The target is a DUF6894 family protein from Methylobacterium.

Target sequence: MYQRYFFDLTDGLTTIRDDRGVEVYGLSMAVLYAREAVEEMRQSGELIQFGDDWQFLVRTDDGTVLATVDVSGVYSLN

Starting nanobody, numbered sequentially along the chain: DVQLVESGGGLVQPGGSLRLSCAASGFFFSSYDMGWFRQAPGKEREFIGSIDRSGGETYYAVSEKGRFTISRDNSKNTLYLQMNSLRPEDTAVYYCAANNFRHVSFIWDYWGQGTLVTVSS

Predicted starting complex, target first:
Amino acid sequence: MYQRYFFDLTDGLTTIRDDRGVEVYGLSMAVLYAREAVEEMRQSGELIQFGDDWQFLVRTDDGTVLATVDVSGVYSLN
Amino acid sequence: DVQLVESGGGLVQPGGSLRLSCAASGFFFSSYDMGWFRQAPGKEREFIGSIDRSGGETYYAVSEKGRFTISRDNSKNTLYLQMNSLRPEDTAVYYCAANNFRHVSFIWDYWGQGTLVTVSS
Repeated sequence: MYQRYFFDLTDGLTTIRDDRGVEVYGLSMAVLYAREAVEEMRQSGELIQFGDDWQFLVRTDDGTVLATVDVSGVYSLN
Repeated sequence: DVQLVESGGGLVQPGGSLRLSCAASGFFFSSYDMGWFRQAPGKEREFIGSIDRSGGETYYAVSEKGRFTISRDNSKNTLYLQMNSLRPEDTAVYYCAANNFRHVSFIWDYWGQGTLVTVSS
């Protein structure tokens, strides 16, 4: 089922909210999208300003966090 | 030299409309998602909405409630914001911004200098 997922970046204290989101087919595709975001940030040099305690929160529009992807690309399902 | 130059701001009465333009130069405009932001005096900069680089998809902050329309013309390197039913709380400096990332929605590479919109009550 296609659903809109949001990809917030956080260190637990500061959160950069994704106000746009993306429609993808299921949670596994949303996790892949987040891992591609991490890789894109790594390749562009943007990750240098984010330490190892930063991660993407993969959430729905109601705020429910379904997965996390850290800046090394390691993920966890909730 | 990258430039984003907003225009079309000014004084408008409540209930009125304005169309803002953002002229882009110095980069490959059609490779960038574009966004509109605003900042009222004493407040944090607020996301209004964005449009993908092909012009096929637009996203709006919930607070807009359907009064604003974002469009772009890649042949003219120009981004637009149509604002209708303006209210005094829409008084702010309006900024355009450009994002080259495909998977990251919150990193904006380039910013304009802003155009002032004043809605008199």

All structures and binding outcomes described here are computed predictions, not measurements.

The first variant, R102A, shortens CDR3 residue Arg102, which forms backbone hydrogen bonds with target Tyr33 and Glu40. If this substitution is made, the binder is predicted to bind worse, so the starting design remains the baseline, replaced only when a variant improves on it. No reliable pose emerges; the arginine may help hold the loop in shape.

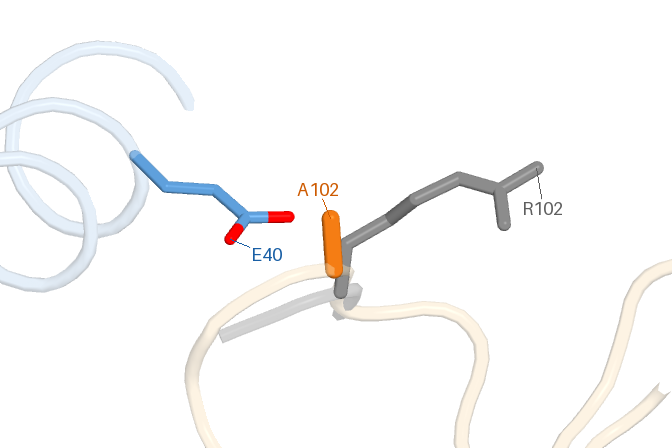
R102A beside target Glu40, with the old side chain gray, the new one orange and the target residue blue. Here and below, any dashes link polar atoms that lie close in one sampled model; the text goes by what most predictions agree on, which may be fewer bonds.

I107L alters a CDR3 isoleucine resting against target Met41 and Glu46. Introduced into the baseline, it produces no net change in predicted binding and is not kept. Leu107 retains only Glu46, and contacts gained and lost elsewhere may cancel out.

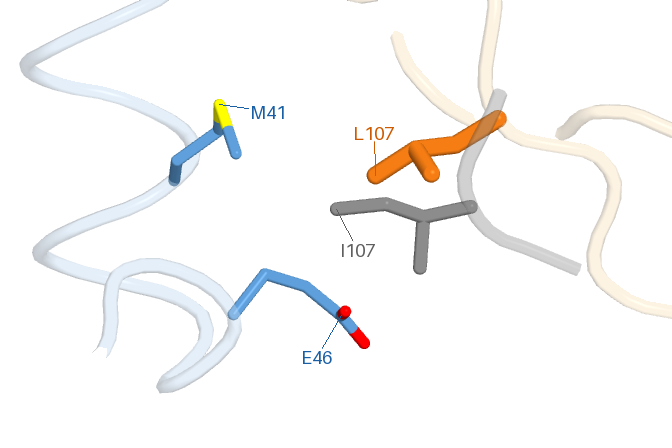
I107L with target Met41 and Glu46.

F101L modifies the binder at CDR3 residue Phe101, which lies against target Glu40, Met41, Ser44 and Glu46, and predicted affinity falls. The variant cannot be placed with confidence, suggesting that leucine replaces the ring poorly on this largely polar patch.

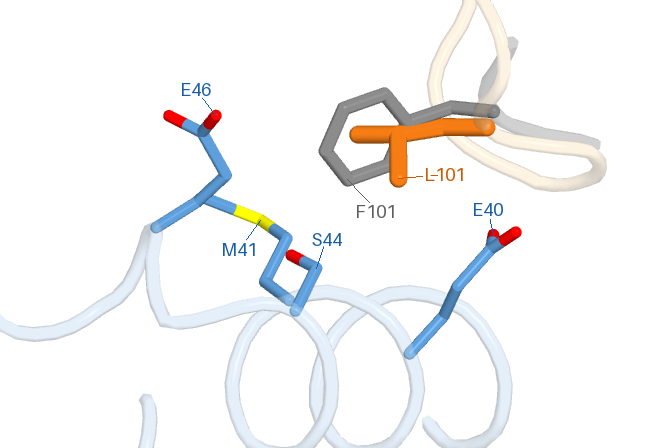
F101L with target Glu40, Met41, Ser44 and Glu46.

F106A removes a CDR3 ring that contacts target Leu9, Ile16 and Phe56. With this substitution, the binder is expected to bind better, and the variant becomes the baseline. Ala106 sits against target Asp18, while binder Asp33 and Phe47 gain packing against target Arg20, although binder Glu57 loses its salt bridge to target Arg4. Despite its hydrophobic contacts, the ring may keep the binder from seating well.

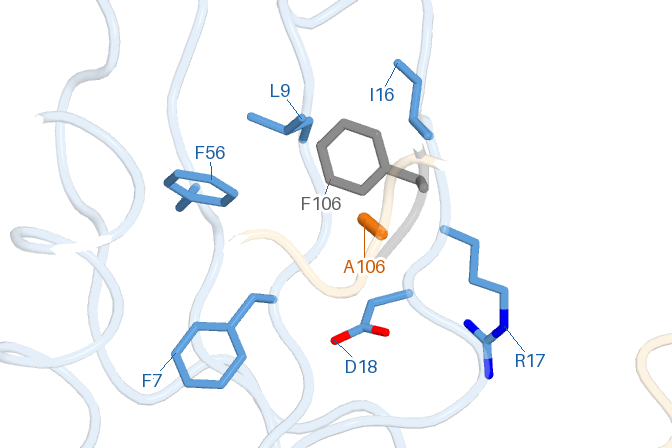
F106A with target Leu9, Ile16, Asp18 and Phe56.

H103R replaces CDR3 residue His103, which lies along target helix residues Tyr33, Glu36 and Ala37 and makes a backbone hydrogen bond with Glu40. It produces a large loss in predicted binding. No dependable pose results; arginine may fit the helix surface poorly despite the nearby acidic groups.

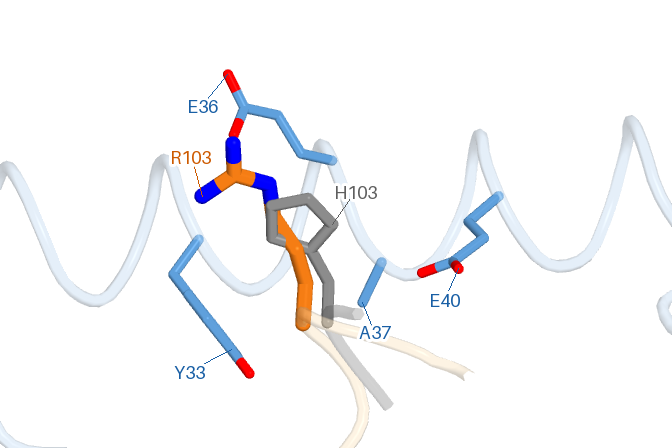
H103R with target Tyr33, Glu36, Ala37 and Glu40.

Through W108P, the binder exchanges a CDR3 tryptophan lying against target Arg20 for proline, and its computed affinity falls sharply. The binding mode becomes uncertain, plausibly because proline both removes the aromatic surface and constrains the loop backbone.

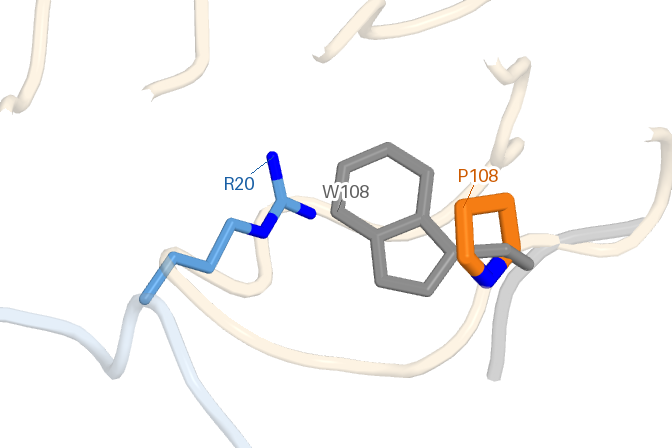
W108P with target Arg20, the variant overlaid on the earlier design's pose.

V104F enlarges the CDR3 valine that sits against target Ala37 and Met41. If it is made, the binder is predicted to bind far worse. No clear pose remains, and the ring is probably too bulky for the space beside the helix.

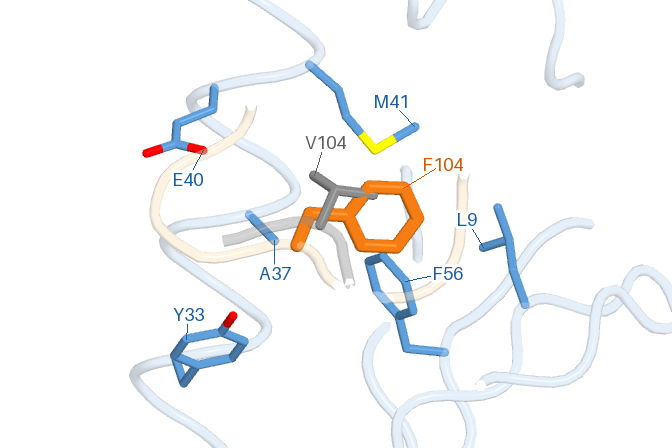
V104F with target Leu9, Tyr33, Ala37, Met41 and Phe56.

H103E puts an acid in place of the binder histidine that contacts target Tyr33, Glu36, Ala37 and Glu40. Introduced into the baseline, it produces a large loss in modelled binding. The complex is poorly defined. Repulsion from the two target glutamates may contribute, but since arginine also fares badly, loss of the ring's fit is a likelier common cause.

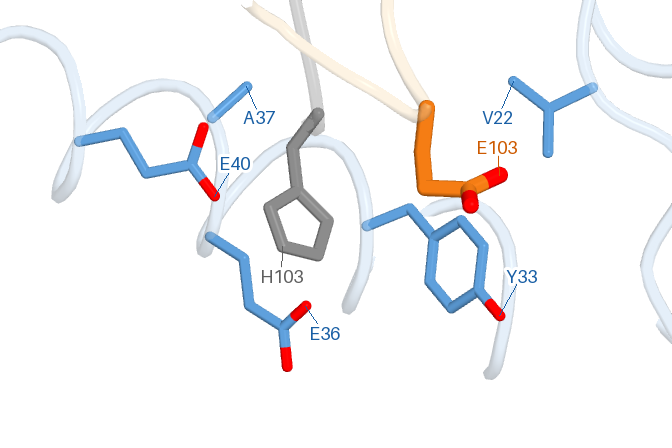
H103E with target Tyr33, Glu36, Ala37 and Glu40.

Y59T modifies the CDR2 tyrosine that contacts target Arg4 and Arg20, and predicted affinity drops steeply. The binder's placement becomes unreliable. Threonine is probably too short to replace a ring that suits the flat, charged ends of arginines.

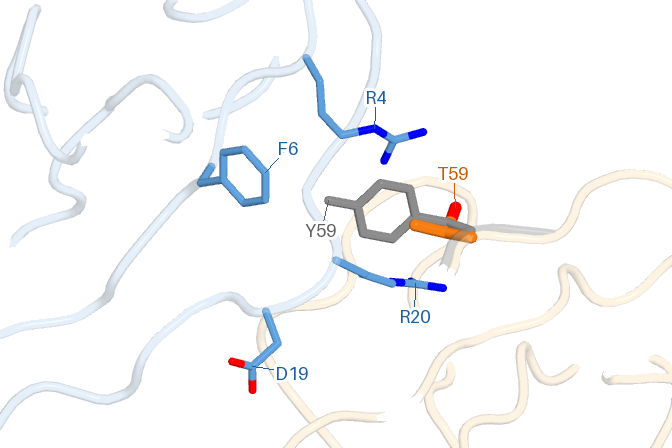
Y59T with target Arg4, Phe6, Asp19 and Arg20, the variant overlaid on the earlier design's pose.

N99E changes a CDR3 asparagine that only grazes target Arg20. With glutamate here, the binder is expected to bind far worse. No trustworthy pose is obtained, and the slight original contact does not explain so large an effect.

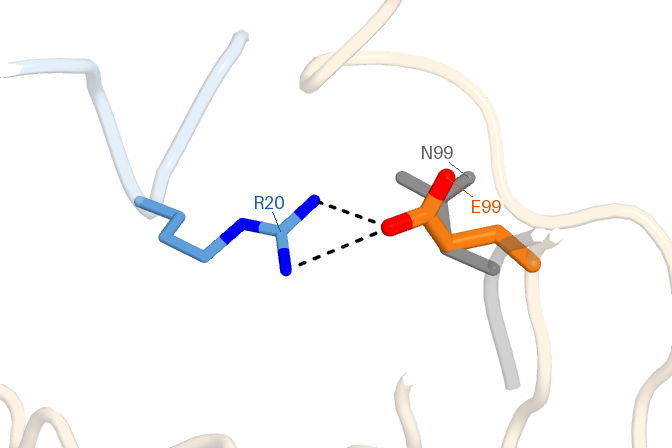
N99E with target Arg20.

F101V shrinks binder Phe101, which in the current baseline rests on target Glu40 and Glu46. The substitution produces a large loss in computed binding. Val101 makes no consistent contact with the target, and neighboring Arg102 loses its backbone hydrogen bond to target Tyr33. A short, branched side chain may both fall short of the surface and disturb the loop.

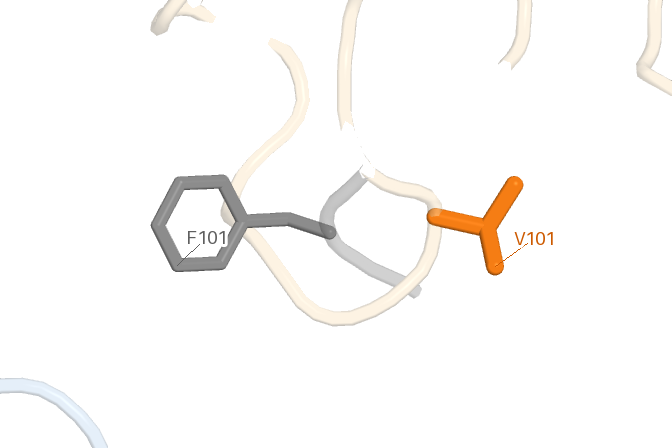
F101V, with the earlier binder overlaid on the new pose and no target residue near enough to be drawn.

Through F101R, the same ring on target Glu40 and Glu46 gives way to arginine, and predicted affinity rises. The variant becomes the baseline, carrying F106A and F101R. Arg101 forms a salt bridge with target Glu46, and binder His103 gains a hydrogen bond to target Glu40. A long, positively charged side chain appears to complement this acidic patch better than a nonpolar one.

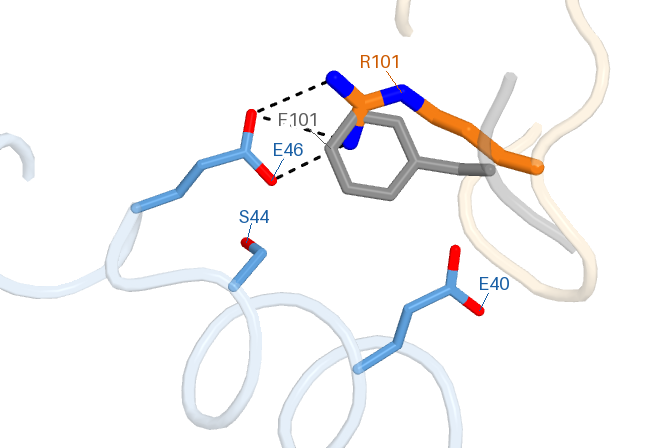
F101R with target Glu40, Ser44 and Glu46.

V104T swaps a methyl group for a hydroxyl on binder Val104, now touching target Ala37, Glu40 and Met41. If it is made, the binder is predicted to bind far worse. Thr104 forms hydrogen bonds with Glu40, one involving the backbone, but loses the packing against Ala37 and Met41. Together with V104F, this suggests that the site needs a side chain that is both small and nonpolar.

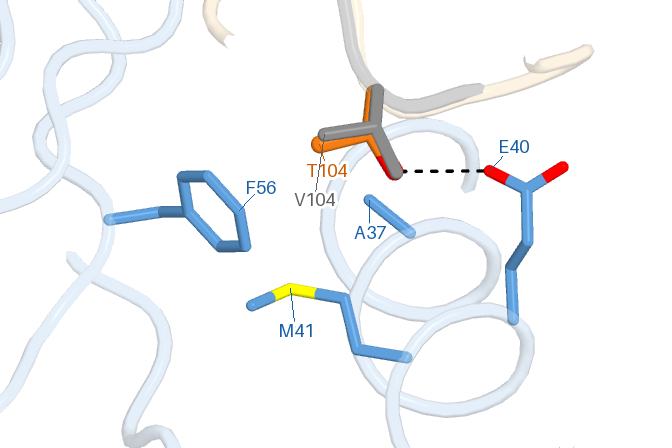
V104T with target Ala37, Glu40, Met41 and Phe56.

W108L replaces the binder tryptophan on target Arg20 with leucine. Introduced into the baseline, it produces a loss in predicted binding. Leu108 has no lasting contact with the target. The loss is milder than with proline, consistent with both removing a useful ring while leucine better preserves the backbone.

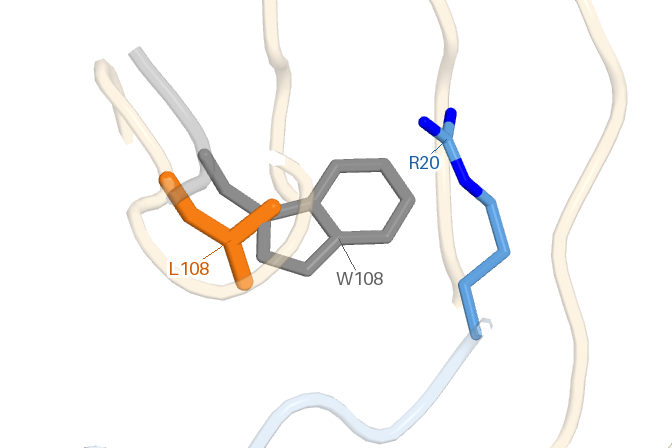
W108L with target Arg20.

I107K modifies binder Ile107, which by now only brushes target Met41, and modelled affinity falls. Lys107 makes marginal contacts with target Ile16, Glu46 and Phe50 and forms no salt bridge. Its charge probably goes uncompensated in these partly hydrophobic surroundings, where leucine is tolerated in the starting design.

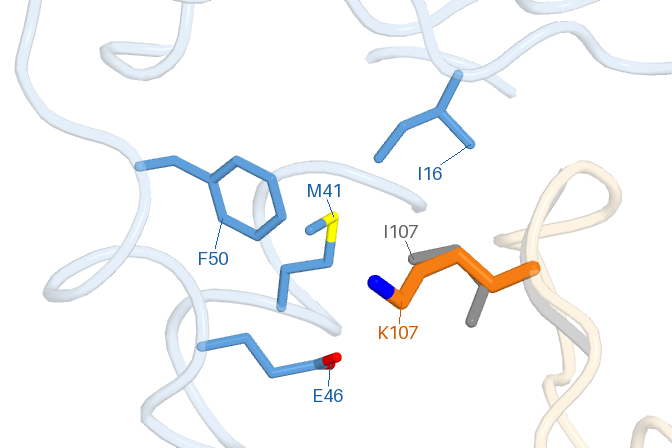
I107K with target Ile16, Met41, Glu46 and Phe50.

H103W enlarges binder His103, which lies on target Tyr33, Glu36 and Ala37 and now has both backbone and side-chain hydrogen bonds to Glu40. With this substitution, the binder is expected to bind worse. Trp103 keeps the helix contacts and the backbone bond, but merely rests against Glu40 where the side-chain bond was. Retaining a ring may explain why the loss is smaller than with arginine or glutamate.

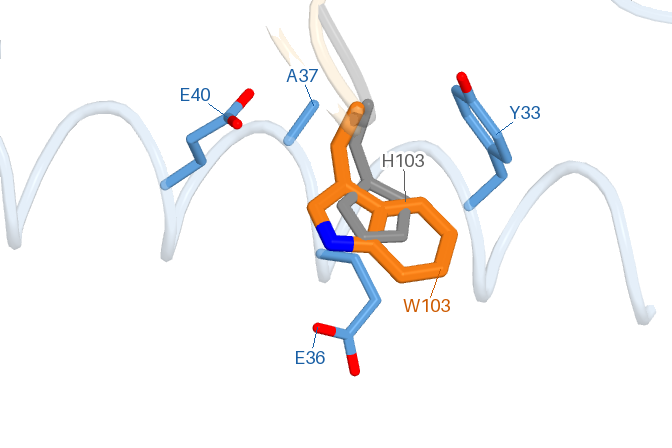
H103W with target Tyr33, Glu36, Ala37 and Glu40.

R101L substitutes leucine for the binder arginine paired with target Glu46. It produces a loss in computed binding. Leu101 touches only target Glu40, and binder Asp109 now lies close to the like-charged Glu46. Trading a salt bridge for possible repulsion is the likely cause, and leucine also fares poorly here in F101L.

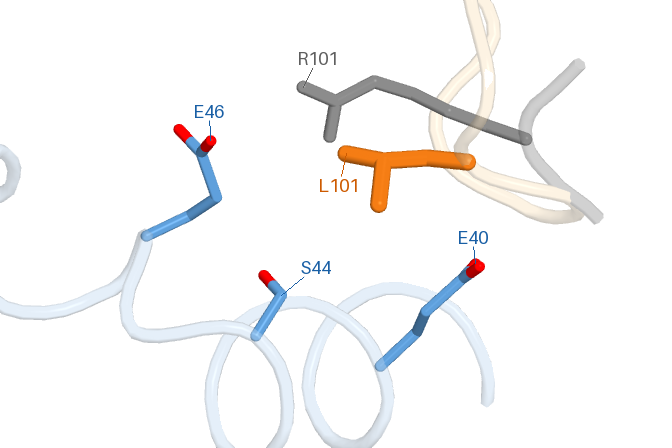
R101L with target Glu40, Ser44 and Glu46.

Through S105W, a CDR3 serine hydrogen-bonded to target Asp18 becomes tryptophan, and predicted affinity rises, so the substitution is kept. Trp105 lies against target Arg20 and forms a hydrogen bond with target Tyr33. Binder Asp33 loses its salt bridge to Arg20 while binder Ser50 gains a hydrogen bond to it, and binder Val104 and Ala106 reach target Phe56 and Ile16, respectively. The indole probably suits this spot by offering both a broad face to the arginine and a hydrogen-bond donor to the tyrosine.

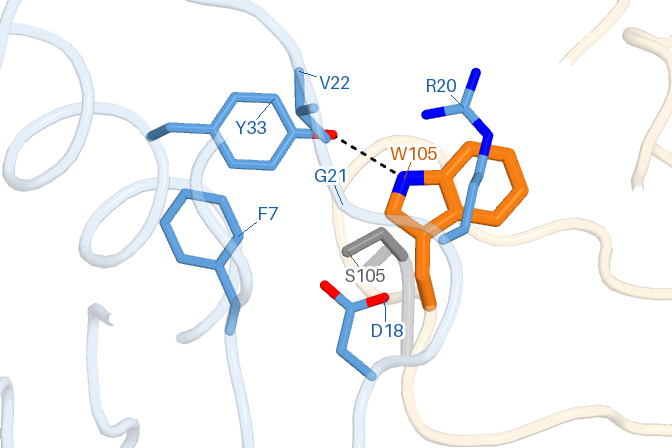
S105W with target Asp18, Arg20, Val22 and Tyr33.

The best design combines F101R, S105W and F106A. It is predicted to bind far better than the starting nanobody, and its interface is modelled with confidence.

Final sequence: DVQLVESGGGLVQPGGSLRLSCAASGFFFSSYDMGWFRQAPGKEREFIGSIDRSGGETYYAVSEKGRFTISRDNSKNTLYLQMNSLRPEDTAVYYCAANNRRHVWAIWDYWGQGTLVTVSS

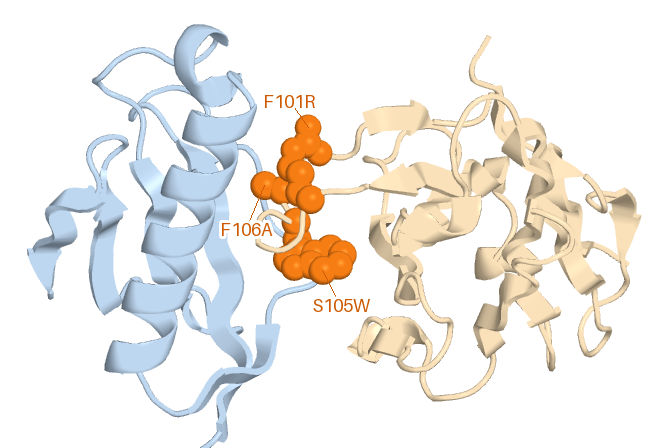
The final complex, with the target pale blue, the binder pale orange and the side chains that differ from the start shown as orange spheres.

The predictions favor a binder whose CDR3 covers both the target helix from Tyr33 to Met41 and the target loop around Arg20. On the helix side, they favor arginine at binder position 101 to pair with target Glu46, arginine at 102, a compact hydrogen-bonding histidine at 103 and a small, nonpolar valine at 104. Around target Arg20, they favor aromatic side chains at binder positions 59, 105 and 108, with binder Phe47 and Ser50 adding contacts. Position 106 does better with alanine than with phenylalanine, and 107 suits an aliphatic residue. The changes predicted to weaken binding, and so to avoid, are aliphatic residues at 101, alanine at 102, charged or oversized replacements at 103, bulk or polarity at 104, lysine at 107, glutamate at 99, and removal of the rings at 59 and 108.